# Designing a minibinder against a Spirochaetaceae histidine kinase

The target is a histidine kinase from a Spirochaetaceae bacterium, possibly a single domain of it.

Target sequence: MTEQRKNEFLSLSLAHAGELAYAEEAAGSYELLGHLNRFFRYVTHQADRVILKDEIRACQAYVSIQQISSPFSLTVDFEPTDETEEALVSRFAVIDVLDEYIESSSGMQPAGLALTLRLRREGPTVQCELYAQGKATPETVRALA

Starting binder sequence: SEKLTKDEDGNIAITPKGKKALKPFFPDFDDEDWYKFGAFLQDVKDNQPEGFQIFLSFLESLQ

In silico complex, binder last:
């Protein structure tokens, strides 16, 4: 994520938490703020390289925020492998795959998005593959350094 | 506001009352996290003032 995109996502998420609380629907606001706590701490962390397991946990918080905040349905199925979970990757490498796809698709998908994210070892690298439900060909393939 | 103040740099700082009110949502925040959150709230106020006012209204409604 660019610095501008990180700030925009966090700012919009905070505003949505306030909107849920204003409506006195406390369950949604507590849930959103819990995910925001986790994601805020991840975004403000200074490490450039992270363990892939931690990046995936941050992806889950990101997805949960999008699910609560978005007017359309979103599901993401994560398919990790044991061989990849301790790989070192650039912080946001996987989140960027999701954010770029969701942001490019959000206005065009009234029924919502159902995605599968696969992580596979390919020799010295880890490949991140993003699939739309029912598709055999990935929408995005990205080598994680 | 009793829950927010300004620090010497002009950024929003979270007062002890503000931290107490927000602690159920951010139970694991240390002093560095609170400082970063105050700077973040200042950025929201500058760039999304409507969203900031909604959050501020929520914050003021907390015990």
């Amino acid at each position: 994520m660019t610095e501008q995109r990180k700030n925009e996502f966090l700012s919009l998420s905070l505003a949505h938490a306030g909107e849920l609380a204003y409506a006195e629907e406390a369950a949604g606001s507590y849930e959103l703020l819990g995910h925001l706590n986790r994601f805020f701490r991840y975004v403000t962390h200074q490490a450039d390289r992270v363990i892939l397991k931690d990046e995936i946990r941050a992806c889950q918080a990101y997805v949960s925020i999008q699910q609560i905040s978005s007017p359309f349905s979103l599901t993401v199925d994560f398919e990790p492998t044991d061989e990849t979970e301790e790989a070192l990757v650039s912080r946001f490498a996987v989140i960027d795959v999701l954010d770029e796809y969701i942001e490019s698709s959000s206005g065009m998908q009234p029924a919502g998005l159902a995605l599968t994210l696969r992580l596979r070892r390919e020799g010295p690298t880890v490949q991140c593959e993003l699939y739309a439900q029912g598709k055999a060909t990935p929408e995005t393939v990205r080598a994680l350094a | 506001s009793e829950k927010l103040t300004k620090d010497e740099d002009g950024n929003i700082a979270i007062t002890p009352k503000g931290k107490k009110a927000l602690k159920p949502f951010f139970p694991d925040f240390d002093d560095e996290d609170w400082y970063k959150f105050g700077a973040f709230l200042q950025d929201v106020k500058d760039n999304q003032p409507e969203g900031f006012q909604i959050f501020l209204s929520f914050l003021e409604s907390l015990q």

Every structure and every effect on binding described here is a computed prediction, with no measurement behind it.

## The nonpolar face and the adjoining loop

The first candidate carries F58L, and its modelled interaction is about as strong as that of the starting design, which serves as the reference. In the binder's third helix, Phe58 rests against target Ala21 and Leu33. Leucine keeps these partners and adds target Ala17 and Gly18, which suggests that the site does not require an aromatic ring. The reference is unchanged.

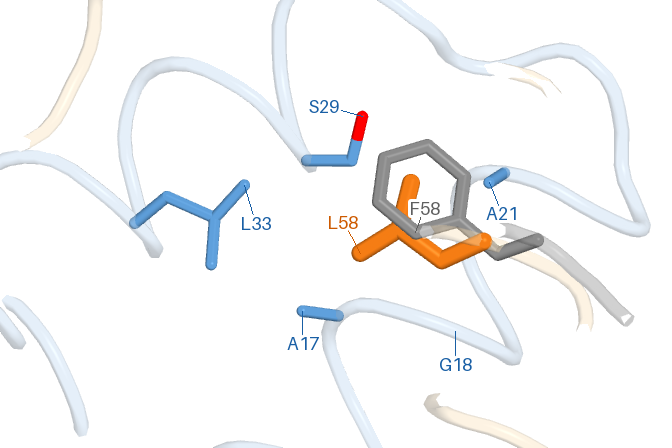
F58L near target Ala17, Gly18, Ala21 and Leu33, with the old side chain in gray, the new one in orange and target residues in blue. In every panel, a dashed line is a polar contact in that particular model; a bond that most other predictions lack is treated as absent in the text.

Combining P27K with F40D weakens the modelled interaction. Binder Pro27, in the loop after the first helix, only grazes target Asn37, whereas binder Phe40, in the second helix, lies against target Leu10, Ser11, Leu14 and Phe40. The candidate has no reliable pose. A charged aspartate on this largely nonpolar patch is a plausible cause, but the loss of proline's rigidity may also contribute.

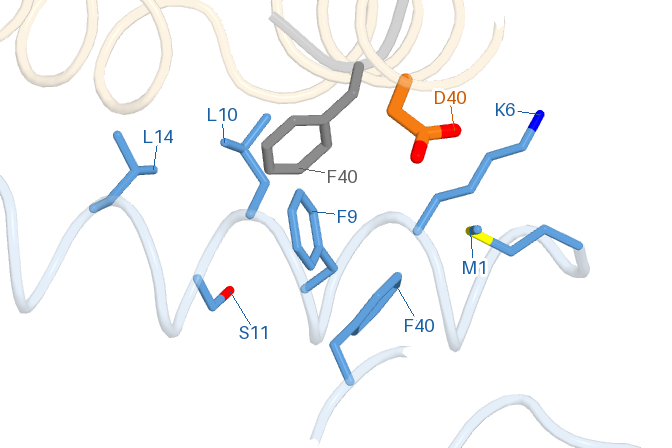
F40D beside target Leu10, Ser11, Leu14 and Phe40.

K36E together with F40L leaves the modelled interaction essentially unchanged, and neither is kept. Binder Leu40 covers the same patch as the phenylalanine, so a smaller hydrophobic group appears acceptable. Along the same helix, Glu36 still lies against target Phe40 and Thr44 but lacks lysine's hydrogen bond to the Thr44 backbone. Binder Phe37, Leu41 and Val44 gain contact with target Leu14, so gains and losses may cancel.

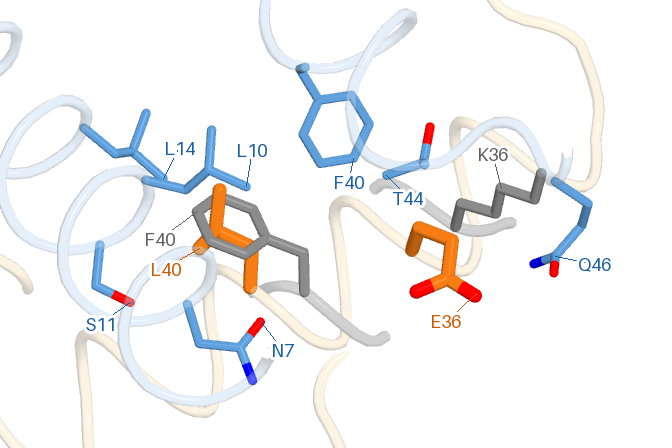
F40L and K36E with target Leu10, Ser11, Leu14, Phe40 and Thr44.

With F26P and F55M, the modelled interaction gets weaker. In the reference, the binder's loop residue Phe26 meets target Asn37, and its Phe55, in the third helix, meets target Leu14. No trustworthy pose emerges for the candidate. Proline restricts the backbone and methionine is more flexible than a ring, but their effects cannot be separated.

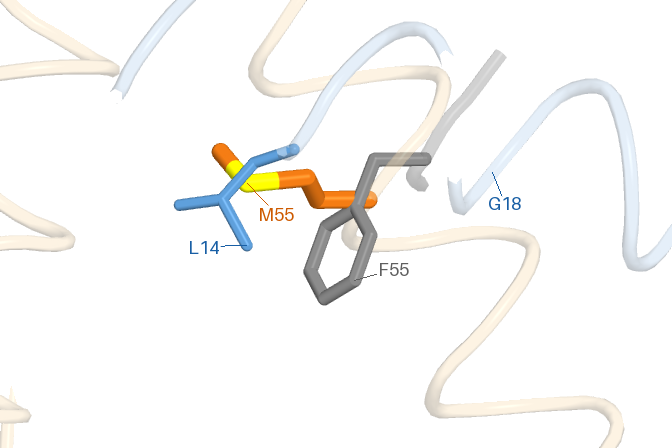
F55M near target Leu14 and Gly18.

F26L on its own also weakens the modelled interaction. Binder Phe26 lies against target Asn37, and the leucine variant cannot be placed with confidence. Since leucine is also hydrophobic, the size or flat shape of the ring may be what this position needs.

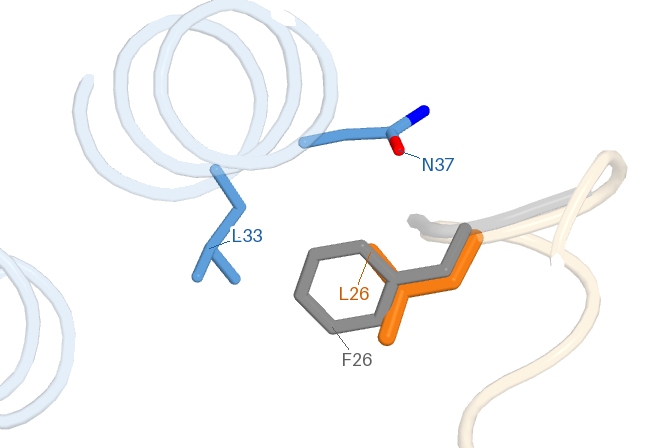
F26L, laid onto the earlier design's pose, beside target Leu33 and Asn37.

The modelled interaction is weaker with F37Y. Binder Phe37, in the second helix, contacts target Phe40, while the position of the tyrosine is uncertain. The substitution adds only a hydroxyl group, which may lack room or a hydrogen-bonding partner in these nonpolar surroundings.

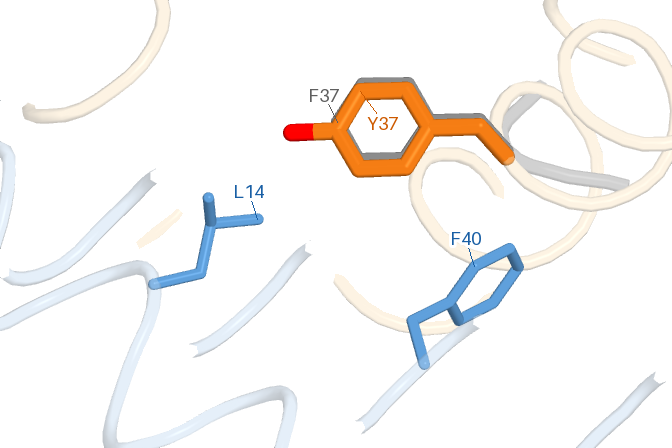
F37Y next to target Leu14 and Phe40.

Pairing F29L with L41F makes the modelled interaction weaker. The binder's loop residue Phe29 leans on target Phe40 and Arg41, and its Leu41, in the second helix, just brushes target Leu14. The candidate yields no dependable pose. Removing a ring from the loop or crowding one into the helix could each be responsible.

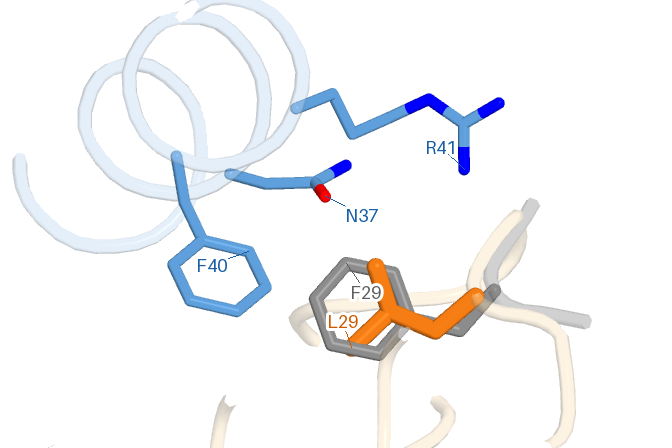
F29L with target Asn37, Phe40 and Arg41.

I54V makes little difference to the modelled interaction and is not retained. Binder Ile54, in the third helix, sits over target Gly18 and Glu19. Valine is similarly branched and one carbon smaller, so tolerance would be reasonable. The candidate's pose is uncertain, however, and cannot show whether those contacts survive.

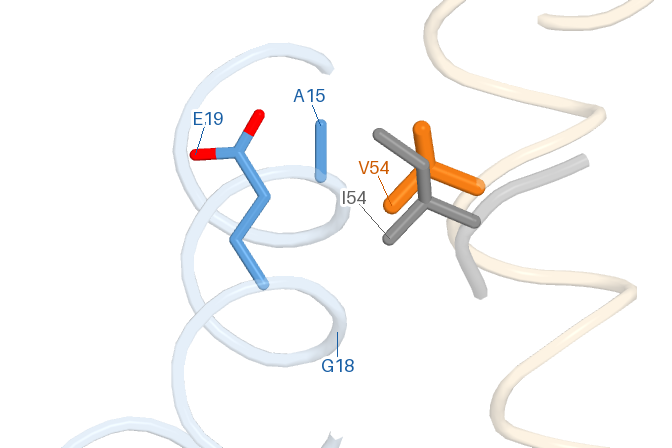
I54V near target Ala15, Gly18 and Glu19.

F29H gives a weaker modelled interaction. Histidine keeps a ring where binder Phe29 meets target Phe40 and Arg41, but that ring is smaller and more polar. With no reliable pose, the reason must be inferred. Both candidates that replace Phe29 fare worse, consistent with a preference for a large, nonpolar ring.

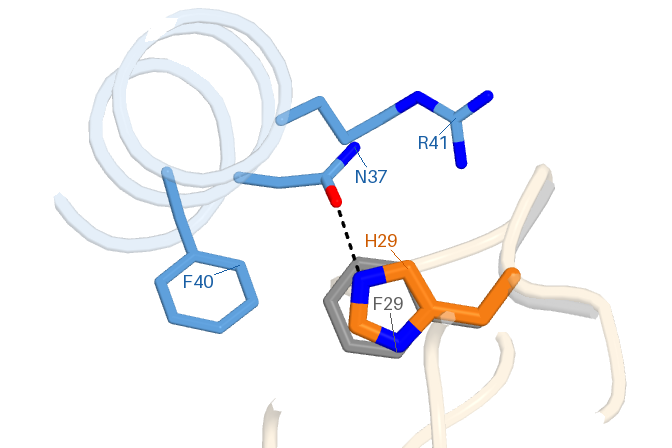
F29H beside target Asn37, Phe40 and Arg41.

## The third helix and the periphery

With G51R, the modelled interaction becomes much stronger. Binder Gly51, in the third helix, has no side chain and scarcely reaches target Ala15. Arginine extends along target Ser11, Leu12 and Ala15, donates a hydrogen bond to Ser11 and forms a salt bridge with target Glu8. It seems well matched to this surface, offering a long stem for packing and a positive tip for the polar residues.

Elsewhere, binder Phe26, Asp33 and Phe37 gain packing against target Leu33, Arg41 and Leu14, respectively. This candidate becomes the reference.

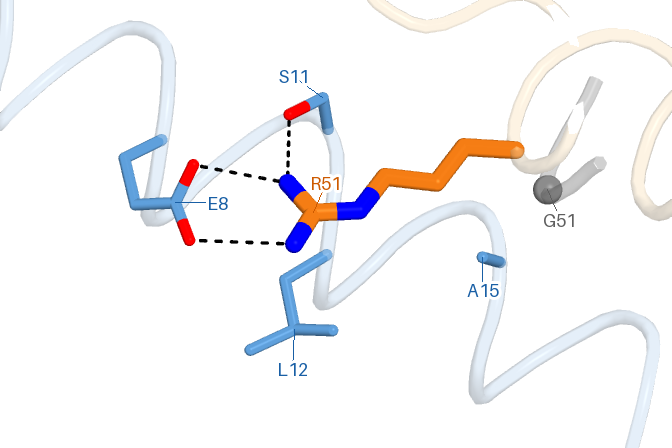
G51R with target Glu8, Ser11, Leu12 and Ala15.

E32D has no appreciable effect on the modelled interaction. Neither glutamate nor aspartate makes a lasting contact with the target from this position in the binder's second helix. Shortening the side chain while preserving its charge gives the target little to respond to, and the reference stands.

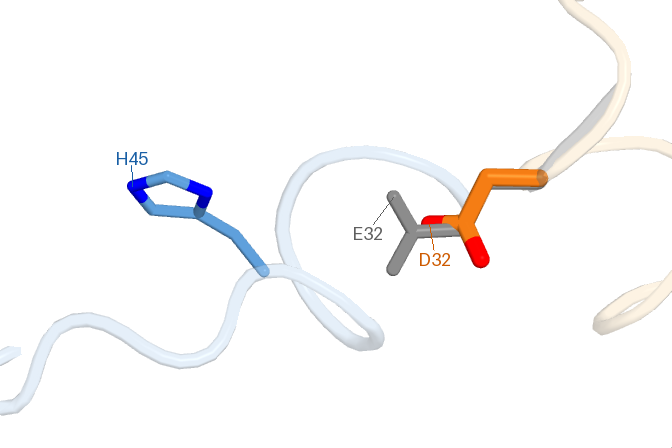
E32D in the vicinity of target His45.

F58L, now in the presence of binder Arg51, strengthens the modelled interaction. Phe58 contacts target Gly18, Ala21 and Leu33, whereas Leu58 gives up Ala21 and reaches Ala17. Binder Phe26 also loses its contact with target Leu33. These shifts do not clearly explain the gain, although leucine may fit better once Arg51 anchors the same helix.

The same substitution is neutral in the starting design, so its value appears to depend on the rest of the binder. The reference now carries G51R and F58L.

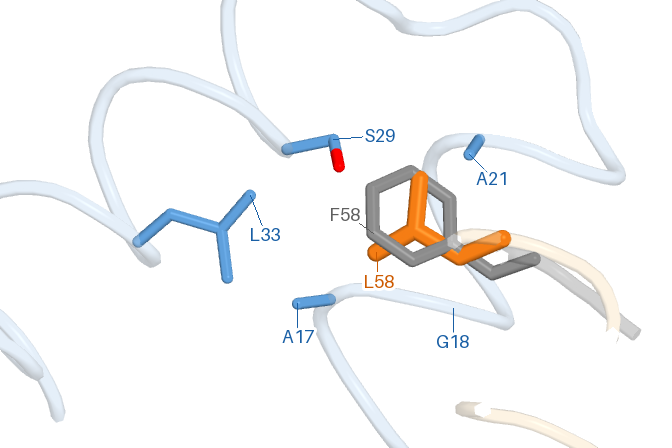
F58L among target Ala17, Gly18, Ala21 and Leu33.

## The loop facing target Asn37 and Arg41

Introducing F26L into this reference weakens the modelled interaction, as it does in the starting design. Leucine still meets target Asn37, but the contacts around it change. Binder Pro27 and Asp28 gain packing against Asn37, and a backbone hydrogen bond to that residue passes from binder Phe25 to Asp28. The salt bridge between Asp28 and target Arg41 disappears. The ring at position 26 may therefore help to set the shape of the loop.

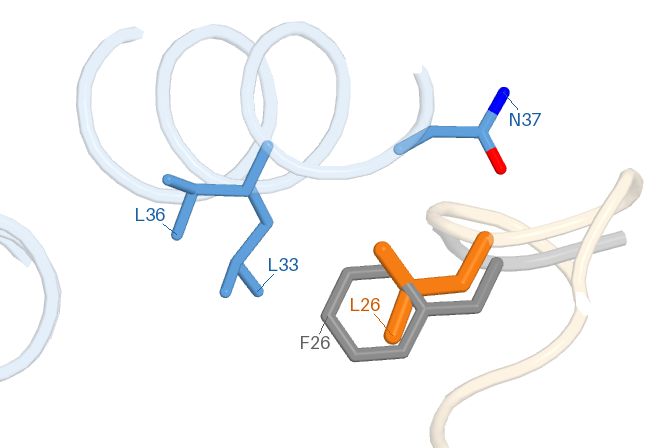
F26L near target Leu33, Leu36 and Asn37.

D28W with D33I makes the modelled interaction far weaker. In the reference, binder Asp28 in the loop and Asp33 in the second helix both form salt bridges with target Arg41, and Asp28 also hydrogen-bonds to target Asn37. Trp28 instead lies against target Asn37 and Arg38, with a backbone hydrogen bond to Asn37, while Ile33 meets target Phe40.

Binder Phe25 loses its backbone hydrogen bond to Asn37, and binder Lys36 its contact with target Phe40. The new packing probably cannot make up for leaving Arg41 without its acidic partners, though the share of each substitution is unknown.

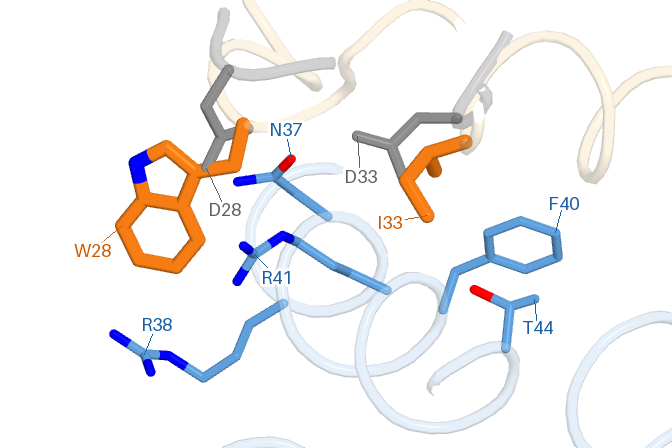
D28W and D33I with target Asn37, Arg38, Phe40 and Arg41.

D28G alone is enough to weaken the modelled interaction sharply. Glycine makes only a glancing contact with target Arg41, so the salt bridge, the packing against Arg41 and the hydrogen bond to target Asn37 are all forfeited. It may also loosen the loop. Binder Asp33 is still present, so it apparently cannot cover for the loss of Asp28.

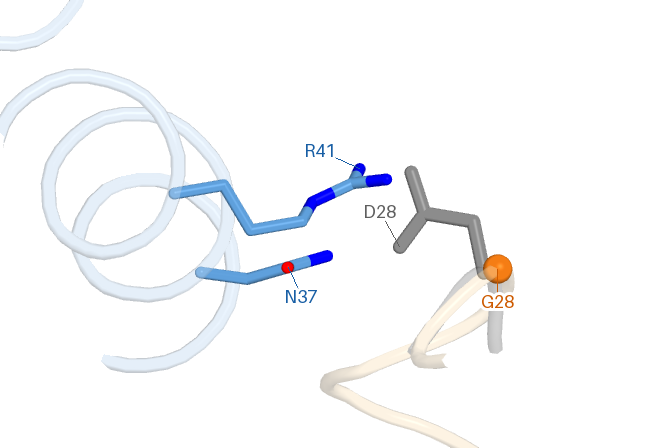
D28G beside target Asn37 and Arg41.

## The second and third helices

Under R51K, the modelled interaction gets weaker. Lysine preserves the positive charge and the packing along target Ser11, Leu12 and Ala15, but it forms neither the salt bridge to target Glu8 nor the hydrogen bond to Ser11. Binder Gln48 picks up a hydrogen bond to Ser11 without restoring the predicted strength. The reach and geometry of arginine's guanidinium group thus seem to matter beyond its charge.

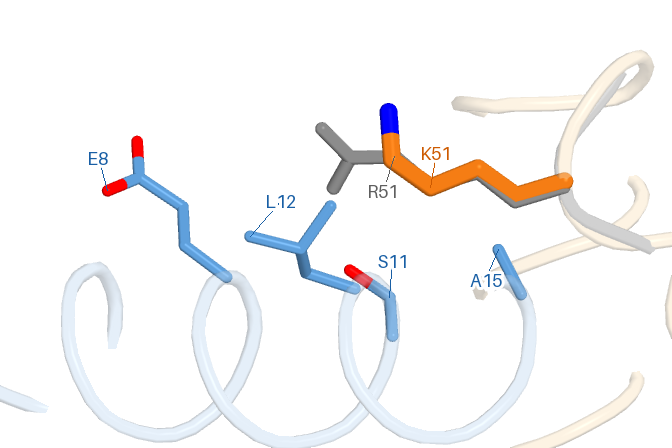
R51K with target Glu8, Ser11, Leu12 and Ala15.

D43N combined with F55I yields a stronger modelled interaction. In the binder's second helix, position 43 only skims target Asn7 as either aspartate or asparagine. In the third, Ile55 keeps phenylalanine's contact with target Leu14 and adds Ala15. Binder Phe26 also settles against target Leu33 and Leu36. The contacts point toward improved nonpolar packing, but neither substitution is tested alone and removing a charge may also help.

The gain comes despite the loss of binder Phe25's backbone hydrogen bond to target Asn37 and of Asp28's salt bridge with target Arg41. Asp28 retains its hydrogen bond to Asn37 and its packing on Arg41, which suggests that its value goes beyond charge pairing. Both substitutions enter the reference.

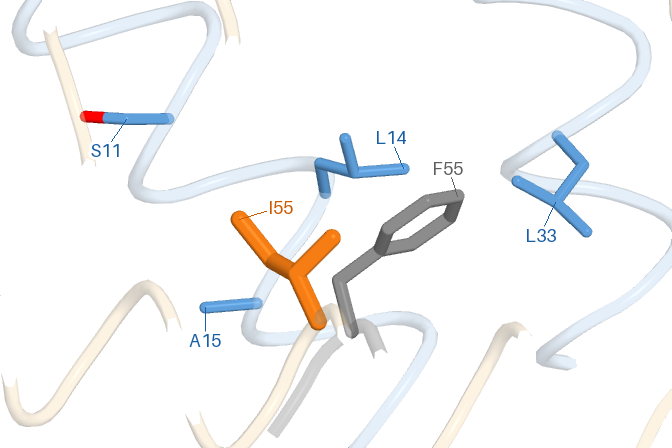
F55I near target Ser11, Leu14, Ala15 and Leu33.

The modelled interaction holds roughly steady with K36T. Like lysine, threonine at this position in the binder's second helix rests against target Phe40 and Thr44, but it makes no hydrogen bond to the Thr44 backbone. That bond is also absent from the neutral candidate containing K36E, so it probably contributes little. The reference keeps its lysine.

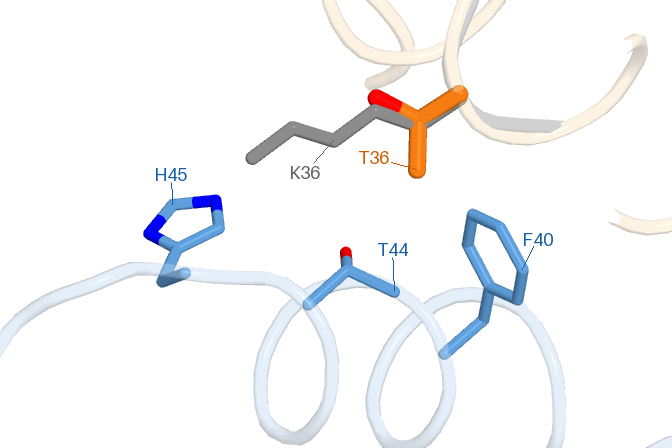
K36T beside target Phe40, Thr44 and His45.

## The complete interface

The best design carries D43N, G51R, F55I and F58L. Its modelled interaction is far stronger than that of the starting design, and its interface is predicted with confidence.

Final binder sequence: SEKLTKDEDGNIAITPKGKKALKPFFPDFDDEDWYKFGAFLQNVKDNQPERFQIILSLLESLQ

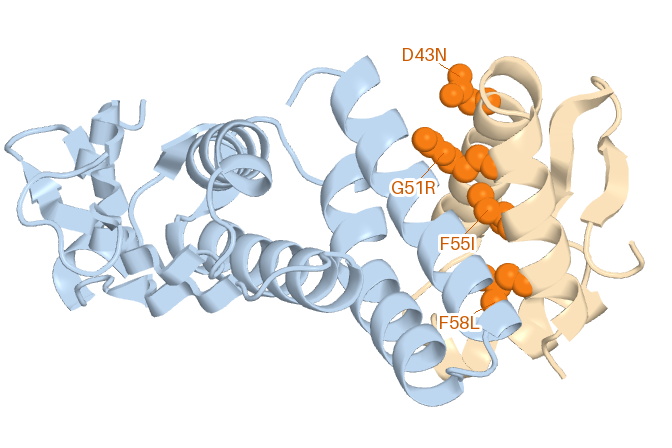
The whole final complex, with the target in pale blue, the binder in pale orange and the side chains that differ from the start as orange spheres.

The predictions favor a binder with a hydrophobic face and polar anchors on either side of it. One anchor is arginine at binder position 51, which reaches target Glu8 and Ser11 more effectively than lysine. The other is binder Asp28, supported by Asp33, facing target Asn37 and Arg41.

Between them, the predictions favor phenylalanine at binder positions 26, 29 and 37, over the surface formed by target Leu14, Leu33, Leu36, Asn37 and Phe40. Binder position 40 appears to need a hydrophobic side chain, either phenylalanine or leucine. Against target Leu14, Ala15, Ala17 and Gly18, the third helix does well with the aliphatic Ile54, Ile55 and Leu58, although the benefit of Leu58 appears only alongside Arg51 and that of Ile55 is not isolated. Binder positions 32 and 36 seem permissive.

The predictions argue against removing Asp28, shrinking the loop's rings at positions 26 and 29, or adding a hydroxyl at position 37. Less certainly, they also disfavor a negative charge at binder position 40, where it would face the target's nonpolar patch.